Interviewer: What surface does this nanobody cover on its target, a carboxypeptidase regulatory-like domain-containing protein from Planctomycetaceae?

Target: METPEKPADTASVSGKVTLNGSPVTSGQVGLYSVDYGTLIQGDLDKKGEFTIADPVAPGDYQVFFIGTKGMPDKYISETSSDYIVTVKDEANQLTIDIKS

Starting nanobody: QVQLQESGGGLVQAGGSLRLSCAASGSGYSFLPMGWYRQAPGKQRELVAHSFGGGGTKYADSVKGRFTISRDNAKNTVYLQMNSLKPEDTAVYYCNALAADRLGNIGPYWGQGTQVTVSS

This is the structural model for those sequences.
Amino acid sequence: METPEKPADTASVSGKVTLNGSPVTSGQVGLYSVDYGTLIQGDLDKKGEFTIADPVAPGDYQVFFIGTKGMPDKYISETSSDYIVTVKDEANQLTIDIKS
Amino acid sequence: QVQLQESGGGLVQAGGSLRLSCAASGSGYSFLPMGWYRQAPGKQRELVAHSFGGGGTKYADSVKGRFTISRDNAKNTVYLQMNSLKPEDTAVYYCNALAADRLGNIGPYWGQGTQVTVSS
Repeated sequence: METPEKPADTASVSGKVTLNGSPVTSGQVGLYSVDYGTLIQGDLDKKGEFTIADPVAPGDYQVFFIGTKGMPDKYISETSSDYIVTVKDEANQLTIDIKS
Repeated sequence: QVQLQESGGGLVQAGGSLRLSCAASGSGYSFLPMGWYRQAPGKQRELVAHSFGGGGTKYADSVKGRFTISRDNAKNTVYLQMNSLKPEDTAVYYCNALAADRLGNIGPYWGQGTQVTVSS
């Protein structure tokens, strides 16, 4: 039996994070779905890259950071973020460029 | 740590109004991303209204023009004014906020829900 109006978790998500042009190489990126009220997280590697292990529902996600260095306060866990990315129903390669 | 307390639900006739409140405590933050979600029997939880930390809002199409989200930053409280209520608005309404606890653990925080029942 199918429930209406729920997008399936069909997308894959990876990407790269820079701060003032330099890769952010520690901590985590968080993606928060306003539509679903859910949070997904991925670790940043030595290249500033992340991959979300599980499939992701398409939609708009708020970006913020956990345990990173030098990130402006509005993008860390205790403050609100206005950086929005869109996850499409496909493989997504996100480029997240933060300026302080 | 961060706690969310909803209030204002109840039984109302179609065409009536209710005002929901959600107070956040345990954090000194203002402008938290906060929103209202609802879950009707047999359905999945869906967004009703969201207030972004930067001041923007988002509404589900089914409630546009009838519901208004607002906030009182001095009280760390968001409100949902629900006008022209319909039986299909019947659901448990949940408040949600994105915040960190004292240990830095991030998560959405959810209230326990408040029942809204709209009779025809």

Designer: It covers a hydrophobic patch of target strands, formed by Tyr32, Leu39, Phe64 and Ile66, and a neighboring loop bearing Val34 and Asp35. Numbering runs sequentially along each chain, without an antibody scheme. All structures and binding effects here come from computation, not measurement.

Interviewer: What does G53S/G104S do?

Designer: It is predicted to be neutral, so the starting design remains the parent. Binder Ser53 gains a hydrogen bond to target Thr79 and the pose shifts, while position 104 still makes no steady contact.

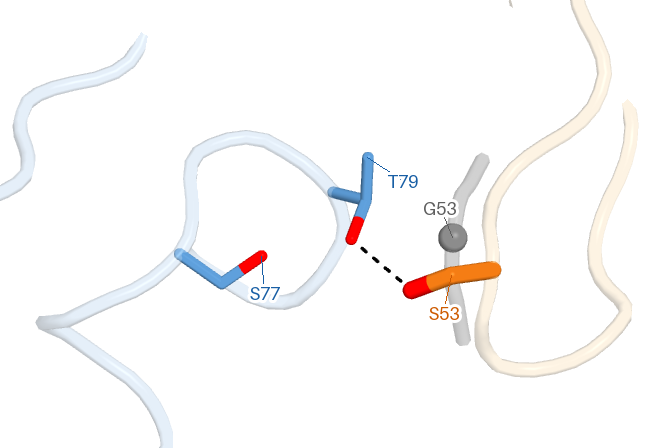
G53S near target Ser77 and Thr79, with the old binder overlaid on the new pose (old side chain gray, new orange, target blue). These views use one predicted model apiece and draw its polar contacts as dashes; the description keeps to bonds found in a majority of the models.

Interviewer: And S30K/F52L?

Designer: Predicted binding is stronger, making this the parent. Binder Leu52 rests against target Val34 as phenylalanine does, and Lys30 has no steady partner. The gain may lie in new framework hydrogen bonds to the target backbone at Lys6 and Gly37.

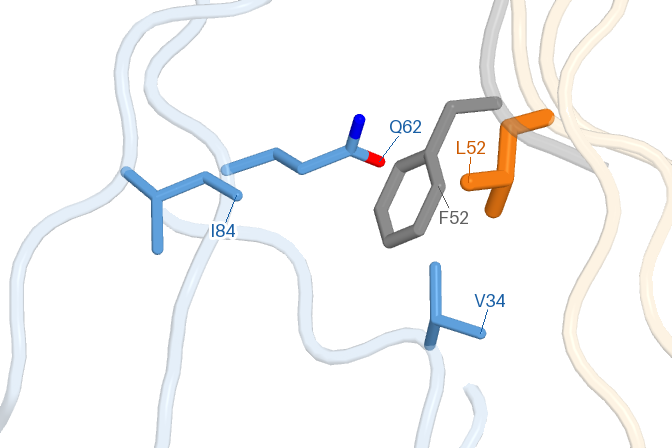
F52L beside target Val34 and Gln62.

Interviewer: How does P33L/A100V fare?

Designer: Predicted affinity increases, and both mutations carry forward. Like proline, binder Leu33 contacts target Tyr32 and Phe64, while position 100 stays unengaged. One hydrogen bond appears elsewhere and another disappears, so the contacts explain little.

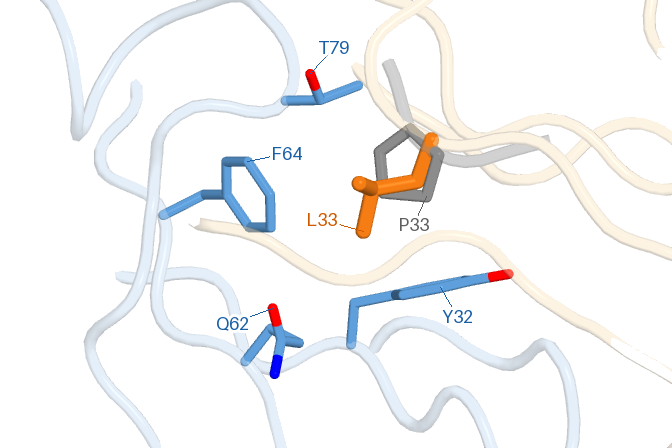
P33L beside target Tyr32 and Phe64.

Interviewer: What about G53F/L98R?

Designer: This design is a far poorer predicted binder, with no reliable pose. In the parent, Gly53 hydrogen-bonds through its backbone to target Gln62, and Leu98 nestles among target Tyr32, Leu39 and Phe64. Burying a charge there is probably costly, though bulk at 53 could also hurt.

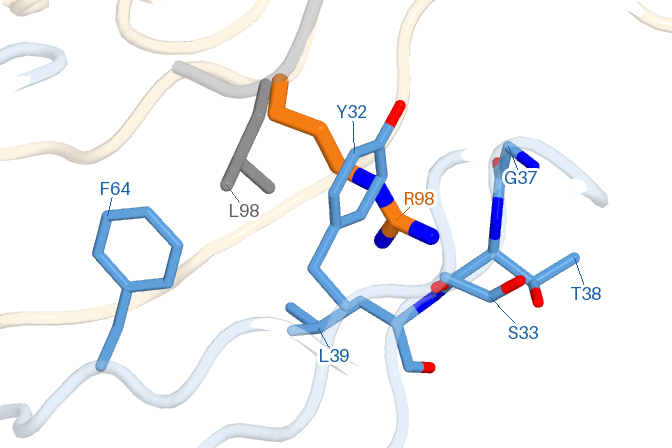
L98R overlaid on the parent's pose, near target Tyr32, Leu39 and Phe64.

Interviewer: And G53K/L98F/P108R?

Designer: Predicted binding is much weaker, and the binder cannot be placed with confidence. The same two positions change, along with binder Pro108, which lies against target Leu39 in the parent. Crowding or charge beside the hydrophobic patch may be responsible.

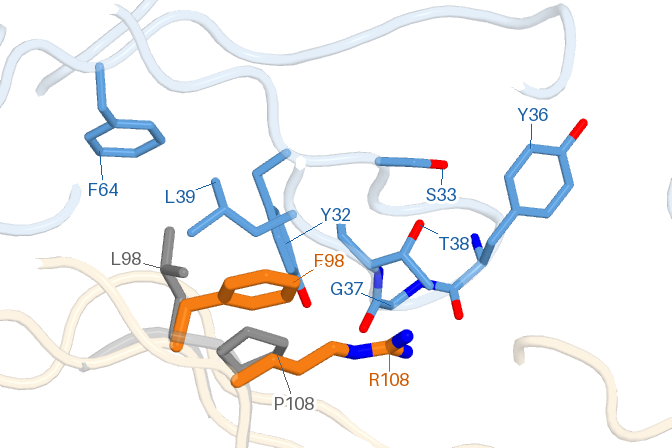
L98F/P108R overlaid on the parent's pose, near target Tyr32, Leu39 and Phe64.

Interviewer: What comes of I106L/P108A?

Designer: It is predicted to be beneficial and becomes the parent. Binder Leu106 keeps isoleucine's contacts with target Leu39 and Ile66, while Ala108 only grazes the surface. The binder may settle differently: its Gly54 and Asn96 gain hydrogen bonds to the backbone of target Ser80 and Gly37, respectively, though the bond to target Gln62 goes.

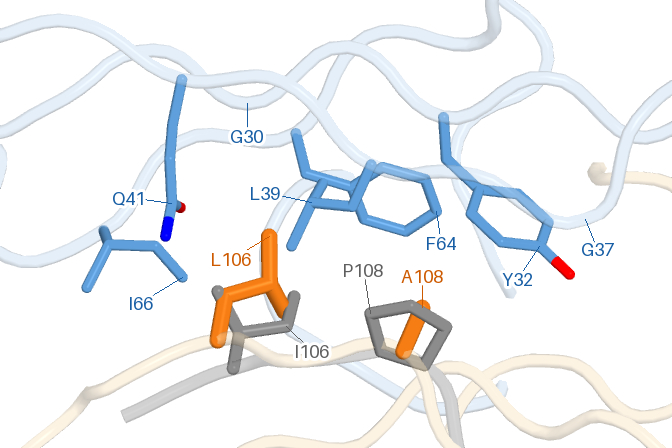
I106L/P108A beside target Leu39 and Ile66.

Interviewer: What does H50D/G54S do?

Designer: Predicted affinity decreases, so the parent stays. Binder His50 both packs against and hydrogen-bonds to target Tyr32, whereas aspartate keeps only the contact with target Val34. Binder Ser54 also loses glycine's backbone bonds to target Thr79 and Ser80. Either loss could matter.

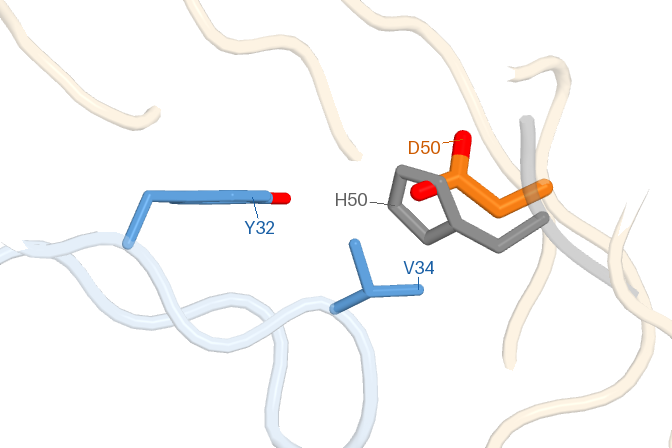
H50D beside target Tyr32 and Val34.

Interviewer: How about G53H/N96V?

Designer: The pair is predicted to be strongly deleterious. Valine's side chain cannot make binder Asn96's hydrogen bonds to target Tyr32 and Gly37. Binder His53 finds no steady partner, the pose shifts, and binder His50 loses target Tyr32 too.

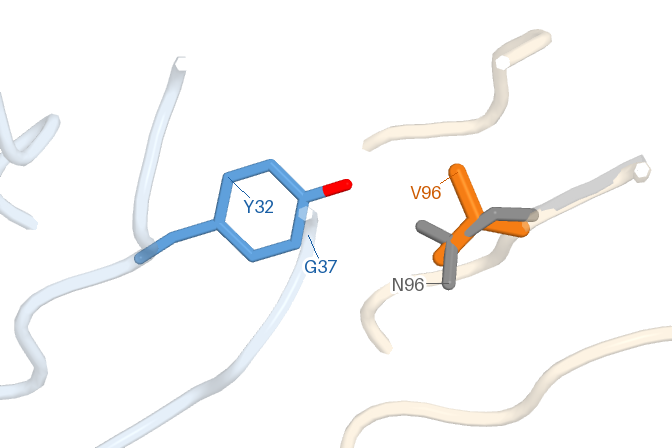
N96V beside target Tyr32 and Gly37.

Interviewer: And L98Y/G104D?

Designer: Predicted affinity decreases sharply, leaving no trustworthy pose. Tyrosine may be too large for binder Leu98's place on the strands, and aspartate puts a charge where glycine brushes the target's hydrophobic Ile66. The two effects cannot be separated.

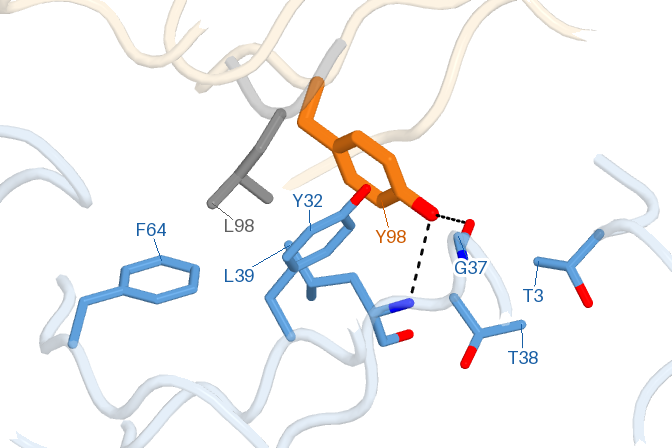
L98Y among target Tyr32, Leu39 and Phe64.

Interviewer: What happens with Y29S/L33P/G56R?

Designer: This is a better predicted binder and the new parent. Binder Arg56 reaches the backbone of target Ser80 and Ser81, where glycine makes no steady contact, and arginine is well suited to bonding with backbone carbonyls. The restored Pro33 touches target Phe64 as well as Tyr32, while position 29 stays free. No single mutation can take the credit.

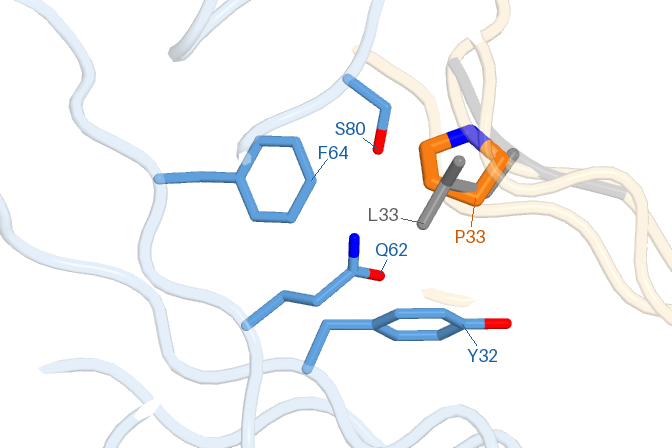
L33P beside target Tyr32 and Phe64.

Interviewer: And P33F/G54P/A108G?

Designer: Predicted binding is weaker. Binder Phe33 touches more of the target, but Pro54, which lacks an amide hydrogen and restricts the backbone, loses glycine's bond to target Thr79. Two bonds to target Ser80 also go, and binder Gly108 only skims target Leu39.

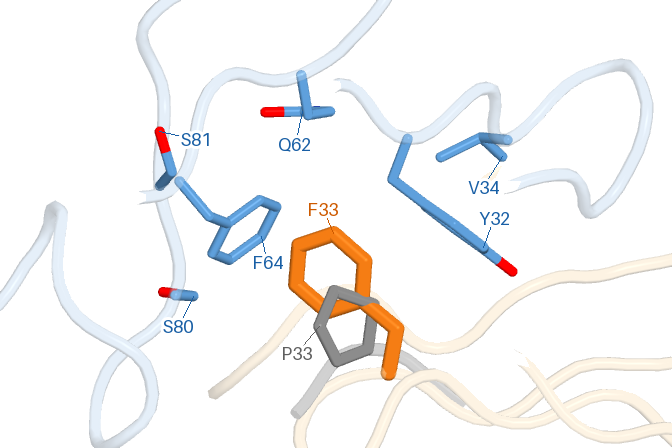
P33F among target Tyr32, Gln62, Phe64 and Ser80.

Interviewer: How does L106T/G107Y fare?

Designer: It gives a much poorer predicted binder. Binder Thr106 still meets the hydrophobic patch but lacks leucine's backbone bond to target Gln41, and Tyr107 adds little contact. The binder's Leu32 and Pro33 lose packing too, suggesting the disturbance spreads to CDR1.

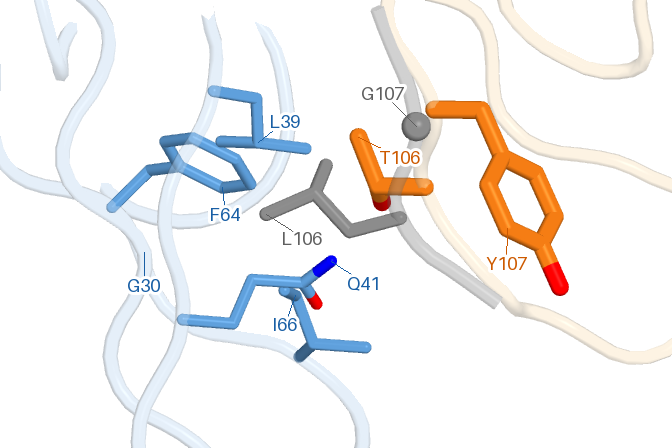
L106T/G107Y near target Leu39, Gln41 and Ile66.

Interviewer: What about H50S/G107V?

Designer: That is predicted to be deleterious. Binder Ser50 loses histidine's hold on target Tyr32, while Val107, like glycine, hardly reaches target Leu39. Both replacements of binder His50 suggest that its ring matters, though neither comes alone.

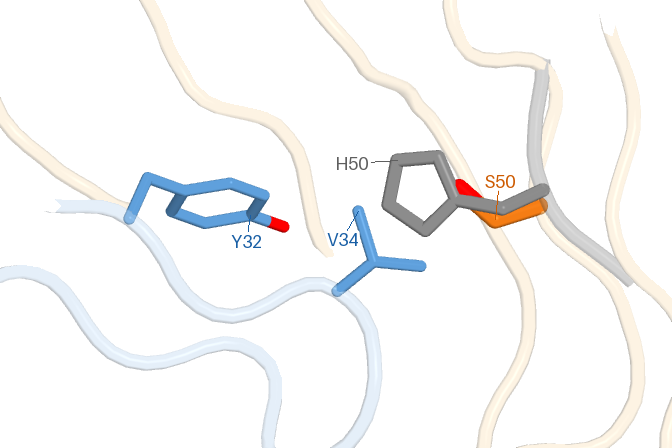
H50S beside target Tyr32 and Val34.

Interviewer: And G54Q/G107W?

Designer: Predicted affinity decreases. Binder Gln54 leans on target Thr79 but gives up the backbone hydrogen bond, and tryptophan gains almost no contact. Glycine at 54 may allow a backbone shape that other residues adopt less easily.

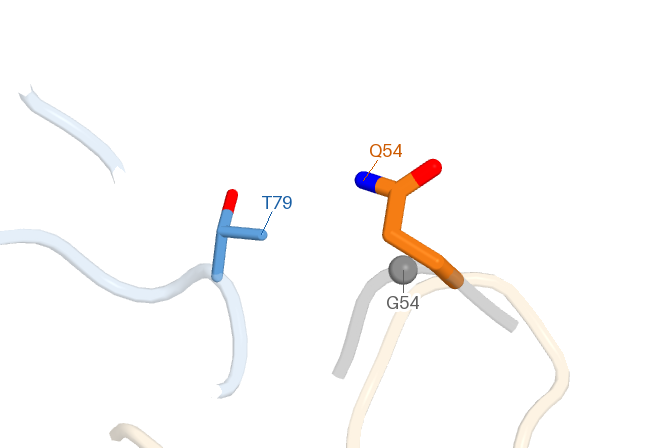
G54Q beside target Thr79.

Interviewer: What does G53L/V100T do?

Designer: Predicted binding is far weaker. Binder Leu53 gains contacts along target Glu78, Thr79 and Ser80, but Thr100 loses valine's packing against target Ile66, and CDR1 loses contacts on the strands. Filling space by the loop may lever the binder off the central patch.

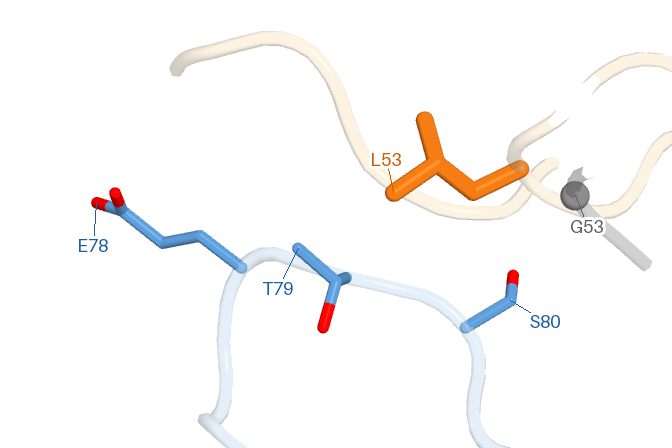
G53L beside target Glu78, Thr79 and Ser80.

Interviewer: How about R56L/N96Y/L106F?

Designer: Together they are predicted to be highly deleterious. All three binder positions lose hydrogen bonds: 56 to target Ser80 and Ser81, 96 to target Tyr32 and Gly37, and 106 to target Gln41. The new rings do pack against the target, but apparently cannot compensate.

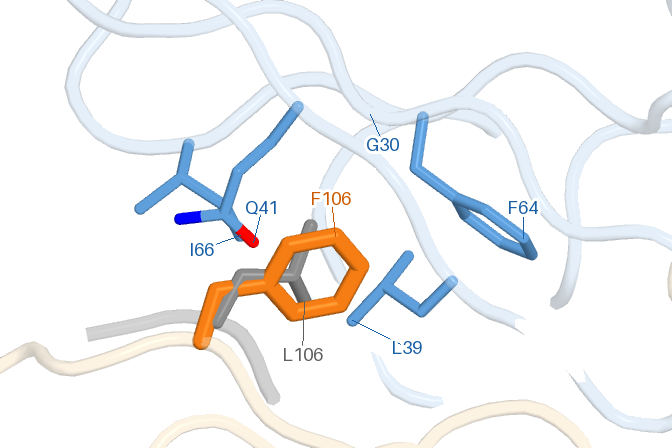
L106F among target Leu39, Gln41, Phe64 and Ile66.

Interviewer: And L32F/G53V/G104A?

Designer: The design is a poorer predicted binder. Binder Leu32 sits against target Phe64, Ile76 and Ser77, whereas phenylalanine merely brushes target Glu78, perhaps because the ring does not fit. Binder Val53 gains packing against target Ser80, and Ala104 changes little.

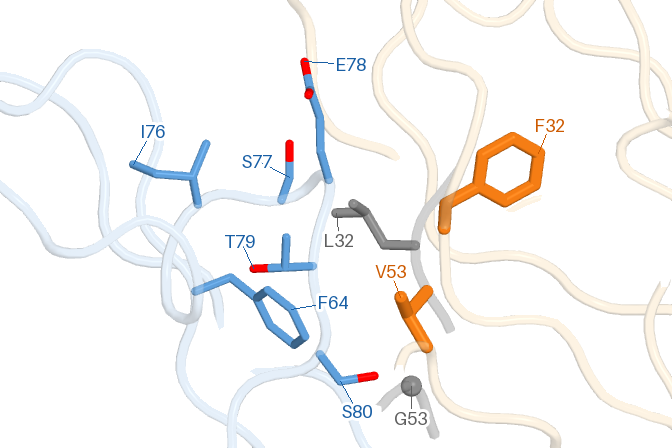
L32F/G53V near target Phe64, Ile76, Glu78 and Ser80.

Interviewer: Which design is best overall?

Designer: The one carrying Y29S/S30K/F52L/G56R/A100V/I106L/P108A. Its predicted binding is far stronger than the starting design's, and its interface is modelled with confidence.

Final nanobody: QVQLQESGGGLVQAGGSLRLSCAASGSGSKFLPMGWYRQAPGKQRELVAHSLGGGRTKYADSVKGRFTISRDNAKNTVYLQMNSLKPEDTAVYYCNALAVDRLGNLGAYWGQGTQVTVSS

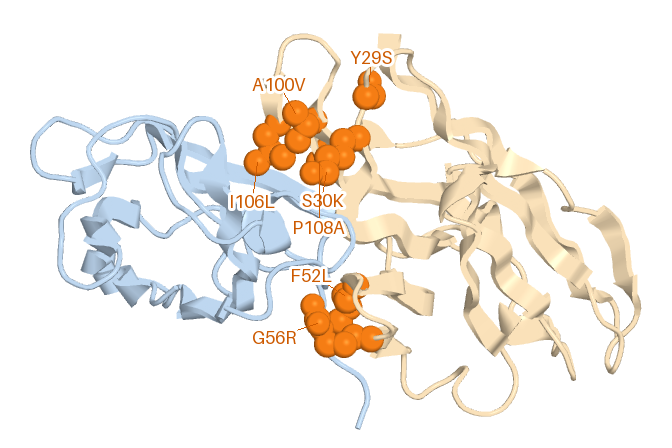
The final complex, with the target pale blue, the binder pale orange and side chains that differ from the start as orange spheres.

Interviewer: So what does this target want from a binder?

Designer: The predictions favor moderately sized aliphatic side chains over the hydrophobic strands: binder Leu32, Pro33, Leu98, Val100 and Leu106. Binder His50 and Asn96 supply hydrogen bonds to target Tyr32, binder Leu47 and Leu52 cover target Val34, and binder Lys58 pairs with target Asp35. The target loop from Thr79 to Ser81 suits partners for its backbone, here the binder's flexible Gly54 and long Arg56.

They disfavor bulk at binder positions 53 and 107, charged or aromatic replacements for Leu98, and trading hydrogen bonds for extra packing. Because the mutations come in groups, each of these preferences remains an inference.